# Side-chain replacements in an antibody Fv against a DUF2199 protein

The target was a DUF2199 domain-containing protein from Actinomycetes. Its site comprised a helix bearing both nonpolar and charged residues, with neighbouring strands and loops.

Target sequence: MGYSTIAPDVWEPGFENDPDSMLSSDQCVIRGRHFFVRGLIEIPVIGSEDVFSWGVWVSLSKDNFARALELWNAEGREAEKPYFGWLSTELALYPESTTNLKTNAHTRPVGTRPFIELEPTDHPLAVEQRNGITHARVREIATAVLHPG

Starting Fv: VH: EVQLVESGGGLVQPGGSLRLSCAASGFTFSDFEMNWVRQAPGKGLEWVGEILNEGNGGTTHYAESVKGRFTISRDDSKNSLYLQMNSLKTEDTAVYYCARLSDSSDDDDDEDSRGFPWGQGTTVTVSS VL: DIVMTQTPLSLSVTPGQPASISCKSSQSYDGKLLRFFFNWVLQKPGQSPQRLIYEASKRSSGVPDRFSGSGSGTDFTLKISRVEAEDVGVYYCMQWLLGTTFGQGTKLEIK

Modelled complex:
């Protein structure tokens, strides 16, 4: 079970008309200067083999973006060292901003989106990823996402 | 000012070995992937291989024509790039350049990441 | 591997006349991304290569505005509006998205 966004937070209306910008289901380029891939923050659910997932966008260096795309359909890509980046999805549920949290994007076998590992800080999202969440917390998140206001 | 200076070229017999060096200055060497590119006499540019910076995994990749014979390494503490060439063939005769080919945009100051520095090259001649 | 194919392989041009060089790639990732990683490079006689155009259409610092690049997908073009004697050399397209590869080069000479 998980929730996802369609674009990095810095994607604005009108960028679809900018020839130096693009957005797909898994990649984004903004003004030829900022490069993003989509991935999953997976969080263990305590007492279950299931995971809870946030579908997010992370920014990568231009070099790492090119590398990720070169290997997009390559068998064995999961042996790559993780790509350092920054979380570019604000998850308003959390009391502290999630934007620009440091990440490592781990490539996974072809057909699976990257696993996004947060730097092990005291940020509530990073704590949840390390420790897992209860089924009650999963229901709380689901309620907040469906009834934000 | 950004500089790349290659050294270690020379005359070597087929089957021999040679090690090239590239000394970098004027930029933060550890932030960038580095490349070797060669040019045989009267021919075009041919990419030889790359080594990524440590932040991007430090991995190496090679052109098929040199895979298994050439090894790229770097020493960030010395701002140096190396090419170890083994089992040399006459077709490896070329001028060898070290170069930065990508234009990284990791930094808001894009001018450093948009440079395209190449050395002046070092000549390798493989002849019996 | 991606192959970059240049045409023509040589040009002989009278000073003041235009020149045009084409580069075709064997593939583009999804038809939109290759251009962000596409360069035109000039190697003047006896010199190391220098970049003229990056991201298919943007001039590098110090490059005269008589040089222009265009293209997307798999088809890219370098144009020189009026060739000057200093433009002599070999022009390469290159890309660094799908590995790193160069075209075979186009030699520009003055007639």

All structures and outcomes were computed predictions, untested by experiment. Numbering is sequential along each chain; antibody residues are labelled VH or VL, and unlabelled residues belong to the target.

## Glycine in place of VL Phe37

With glycine in place of VL Phe37, the mutant scored far below the starting baseline. The CDR-L1 ring had rested against target Phe35, Lys62, Phe65 and Ala66. Without it, the Fv could not be placed reliably, suggesting that it was a hydrophobic anchor.

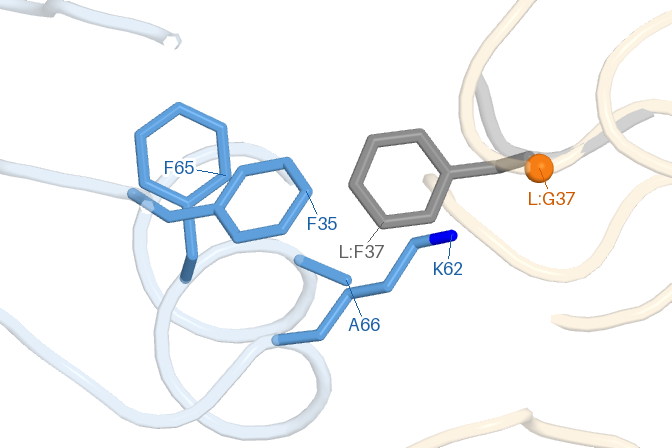
Glycine (orange) in place of VL Phe37 (gray), overlaid on the earlier pose beside target Phe35, Lys62, Phe65 and Ala66 (blue). In every panel, a dashed line is a polar contact in that particular model; only those that persist from model to model count as bonds in the text.

## Arginine in place of VH Leu52

Arginine in place of VH Leu52 raised predicted affinity and joined the baseline. The leucine had made no consistent contact, whereas arginine hydrogen-bonded to Asn64 and lay against Arg67. Its reach and polar tip apparently outweighed the nearby like charge.

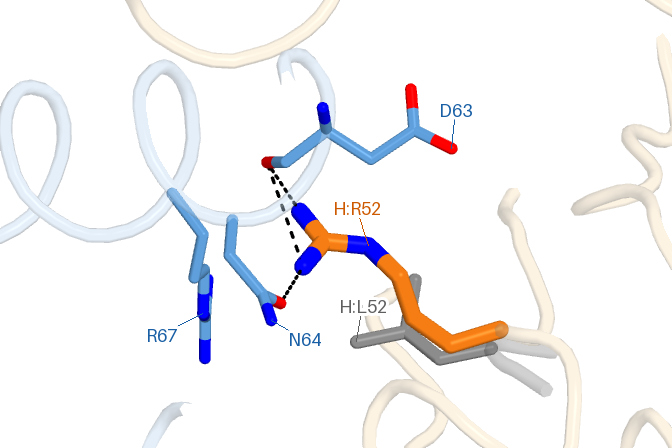
Arginine in place of VH Leu52, with Asp63, Asn64 and Arg67.

## Replacing VL Asp30 and VL Arg35

The mutant with phenylalanine in place of VL Asp30 and lysine in place of VL Arg35 was predicted to bind better and became the baseline. The aspartate had only grazed the target, but the ring met Gln27, Leu69 and Trp72. Lysine preserved the Asp20 salt bridge and the hydrogen bond to Pro19's backbone. Added nonpolar packing was the likelier cause, although neither replacement was tested alone.

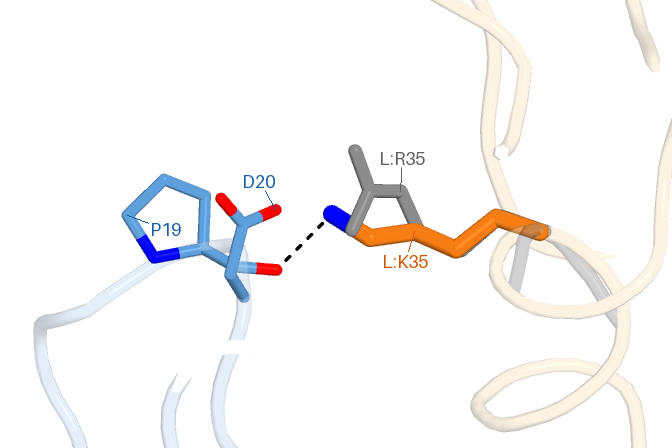
Lysine in place of VL Arg35, with Pro19 and Asp20.

## Lysine in place of VL Trp96

Lysine in place of VL Trp96 left predicted affinity essentially unchanged and was not retained. Packing against Lys62, Asp63 and Ala66 dwindled to a glancing contact with Ala66. A backbone hydrogen bond from VL Gly99 to Glu70 may have compensated.

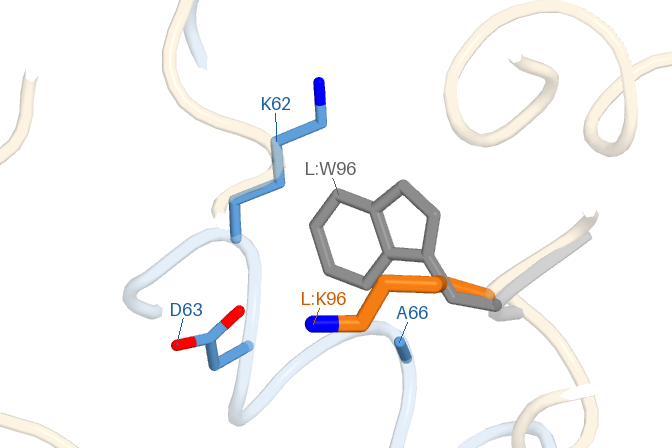
Lysine in place of VL Trp96, with Lys62, Asp63 and Ala66.

## Replacing VH Glu33, VH Ser102 and VL Leu97

Predicted affinity fell sharply with tryptophan in place of VH Glu33, glycine in place of VH Ser102 and phenylalanine in place of VL Leu97. Tryptophan removed a like charge near Asp63, but glycine forfeited a hydrogen bond to that residue, and phenylalanine missed the leucine's contact with Phe65. VH Arg52 also lost its bond to Asn64. No single replacement could be blamed.

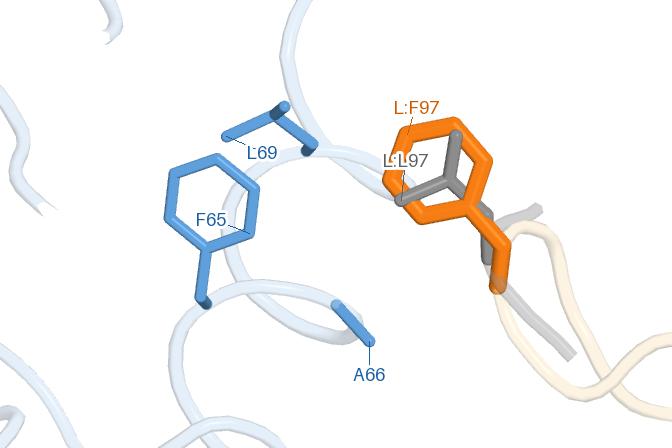
Phenylalanine in place of VL Leu97, with Phe65, Ala66 and Leu69.

## Replacing VH Arg52, VH Ser102 and VH Asp103

Prolines in place of VH Arg52 and VH Asp103, with glycine in place of VH Ser102, were predicted to destabilize the complex severely. The original side chains' hydrogen bonds to Asn64 and Asp63 and salt bridge to Lys62 disappeared. VH Glu111 paired with Lys62 instead, apparently without making up for these polar losses or any backbone strain from proline.

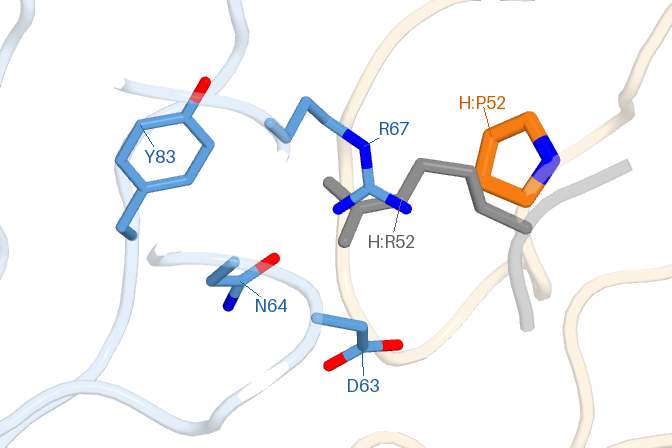
Proline in place of VH Arg52, with Asp63, Asn64, Arg67 and Tyr83.

## Replacing VH Asp107 and VL Leu98

With histidine in place of VH Asp107 and serine in place of VL Leu98, the mutant scored below the baseline. Neither residue at VH 107 engaged the target steadily, while VL 98 shifted from Leu69 to Glu70. Reduced nonpolar contact may have mattered, as may a lost salt bridge between VL Glu55 and Arg33.

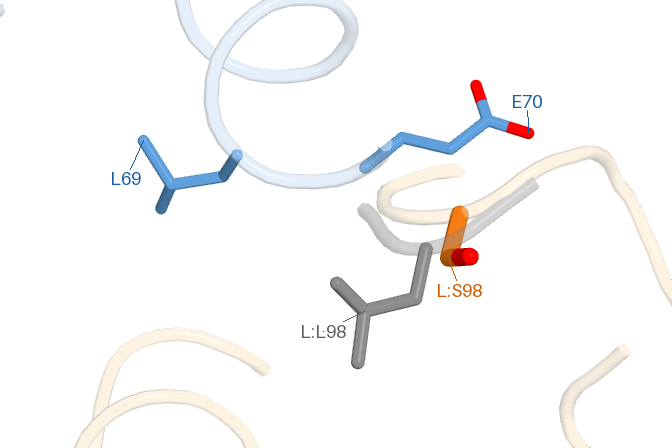
Serine in place of VL Leu98, with Leu69 and Glu70.

## Isoleucine in place of VL Gly99

Isoleucine in place of VL Gly99 scored far below the baseline. The glycine had just brushed Glu70, and the mutant yielded no dependable binding mode. A branched, nonpolar side chain may have fitted poorly beside that acid or distorted CDR-L3.

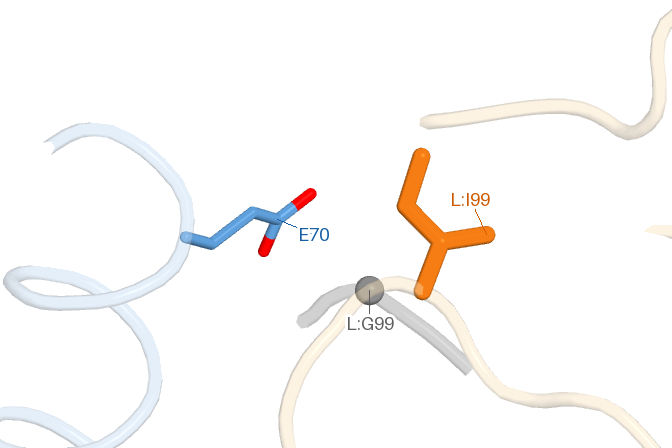
Isoleucine in place of VL Gly99, with Glu70.

## Replacing VL Leu97, VL Leu98 and VL Gly99

Phenylalanine in place of VL Leu97, serine in place of VL Leu98 and arginine in place of VL Gly99 lowered predicted affinity. Glu70 gained a hydrogen bond from serine and a salt bridge from arginine, but VL 97 lost Phe65, VL 98 lost Leu69, and VH Ser102 released Asp63. The polar gains seemingly did not repay these losses.

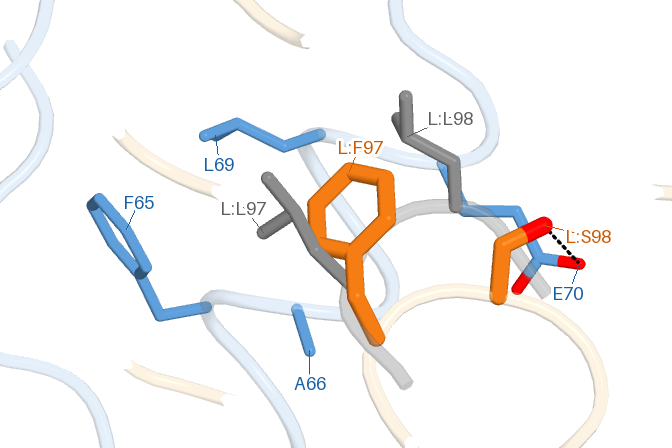
Phenylalanine and serine in place of VL Leu97 and VL Leu98, with Phe65, Ala66, Leu69 and Glu70.

## Replacing VH Gly57, VH Ser105 and VL Phe37

The mutant with alanine in place of VH Gly57, threonine in place of VH Ser105 and histidine in place of VL Phe37 was predicted to bind far worse. No convincing complex emerged. Only the phenylalanine had made substantial contact, so a polar ring facing Phe35 and Phe65 was the probable, though unisolated, cause.

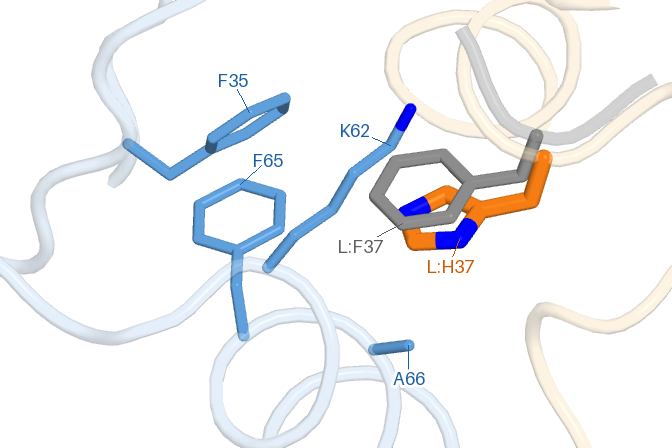
Histidine in place of VL Phe37, overlaid on the earlier pose beside Phe35, Lys62, Phe65 and Ala66.

## Replacing VL Lys35, VL Phe37 and VL Leu97

Predicted affinity fell steeply with alanine in place of VL Lys35, serine in place of VL Phe37 and isoleucine in place of VL Leu97. The Fv's placement became uncertain. Removing the charge facing Asp20, deleting the ring and reshaping the side chain against Leu69 could each have contributed.

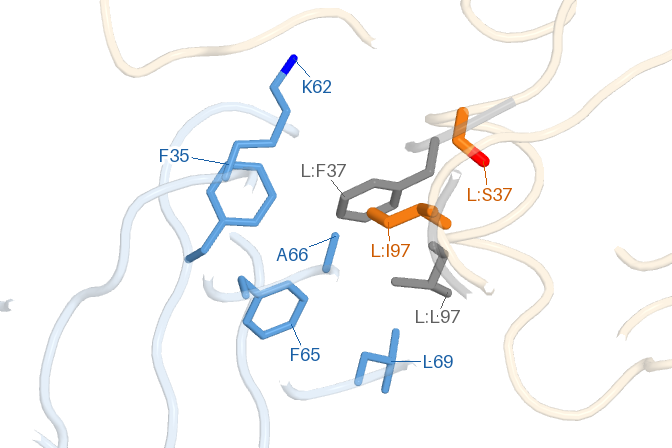
Serine and isoleucine in place of VL Phe37 and VL Leu97, with Phe35, Phe65, Ala66 and Leu69.

## Replacing VL Tyr29, VL Phe37 and VL Leu97

Together, asparagine in place of VL Tyr29, leucine in place of VL Phe37 and methionine in place of VL Leu97 scored below the baseline. Asparagine gave up only marginal contacts. Leucine reached Lys62 and Ala66 but neither target phenylalanine, and methionine retained only Leu69. Hydrophobicity without matching shape appeared insufficient.

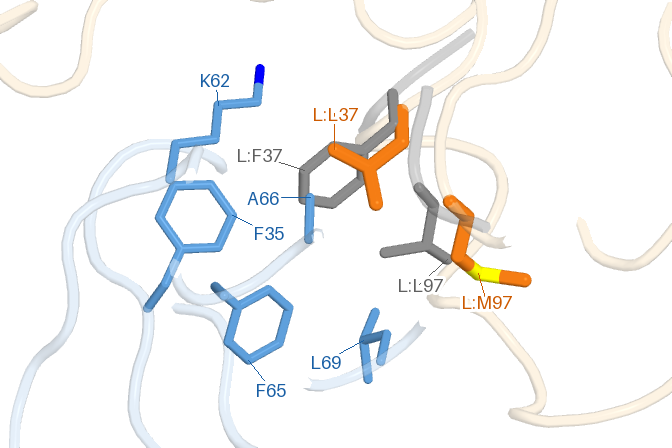
Leucine and methionine in place of VL Phe37 and VL Leu97, with Phe35, Phe65, Ala66 and Leu69.

## Aspartate in place of VL Leu97

Aspartate in place of VL Leu97 was predicted to destabilize the complex greatly, leaving no reliable arrangement. The leucine had covered Phe65, Ala66 and Leu69, a nonpolar patch where burying a carboxylate would presumably be costly.

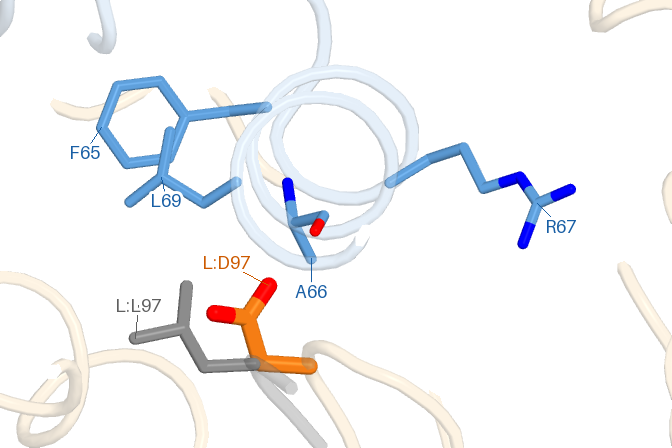
Aspartate in place of VL Leu97, overlaid on the earlier pose beside Phe65, Ala66, Arg67 and Leu69.

## Replacing VH Gly57, VH Asp107 and VL Tyr29

Predicted affinity rose with alanine in place of VH Gly57, histidine in place of VH Asp107 and aspartate in place of VL Tyr29, and all were kept. Alanine settled against Lys81, which glycine had only skimmed, and the VH Gly55 backbone hydrogen-bonded to that lysine. Histidine gained packing against Arg33, while aspartate relinquished faint contacts with Trp72 and Asn73. The new VH contacts plausibly helped, but both VH replacements had also appeared in poorer mutants, and neither was isolated.

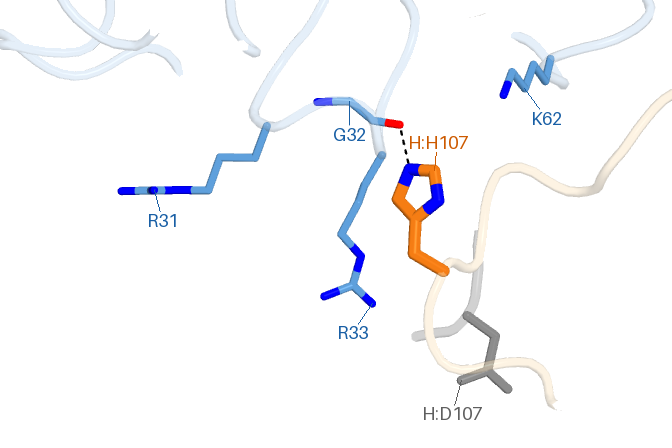
Histidine in place of VH Asp107, with the earlier Fv overlaid on the new pose beside Arg31, Gly32, Arg33 and Lys62.

## The resulting design

The best design combined VH Arg52, VH Ala57, VH His107, VL Asp29, VL Phe30 and VL Lys35. It scored far above the start, with a confidently modelled interface.

Final Fv: VH: EVQLVESGGGLVQPGGSLRLSCAASGFTFSDFEMNWVRQAPGKGLEWVGEIRNEGNAGTTHYAESVKGRFTISRDDSKNSLYLQMNSLKTEDTAVYYCARLSDSSDHDDDEDSRGFPWGQGTTVTVSS VL: DIVMTQTPLSLSVTPGQPASISCKSSQSDFGKLLKFFFNWVLQKPGQSPQRLIYEASKRSSGVPDRFSGSGSGTDFTLKISRVEAEDVGVYYCMQWLLGTTFGQGTKLEIK

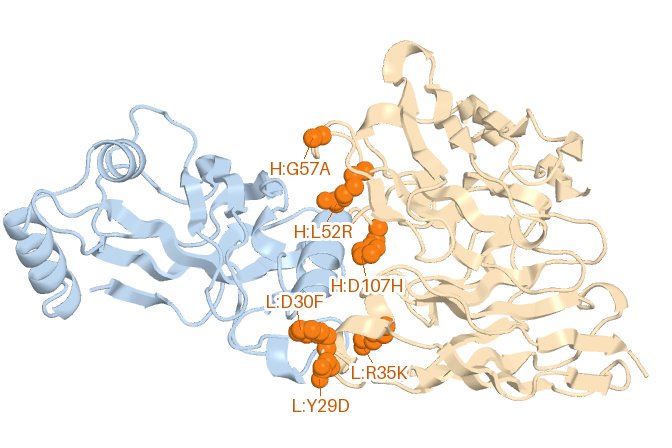
The final complex, with the target pale blue, the Fv pale orange and replaced side chains as orange spheres.

The predictions favored a nonpolar core: phenylalanine at VL 37 against Phe35 and Phe65, and leucine at VL 97 against Ala66 and Leu69. With less direct support, they favored extending it through VL Phe30 and VL Leu98, whereas VL Trp96 appeared replaceable.

Around that core, they favored arginine at VH 52 bonding to Asn64. The best model also paired VH Ser102 with Asp63, VH Asp103 with Lys62 and VL Lys35 with Asp20, and added packing against Lys81 and Arg33. The predictions disfavored small or polar residues at VL 37, an acid at VL 97, isoleucine at VL 99, and combinations that stripped VH polar contacts or traded nonpolar packing for bonds to Glu70.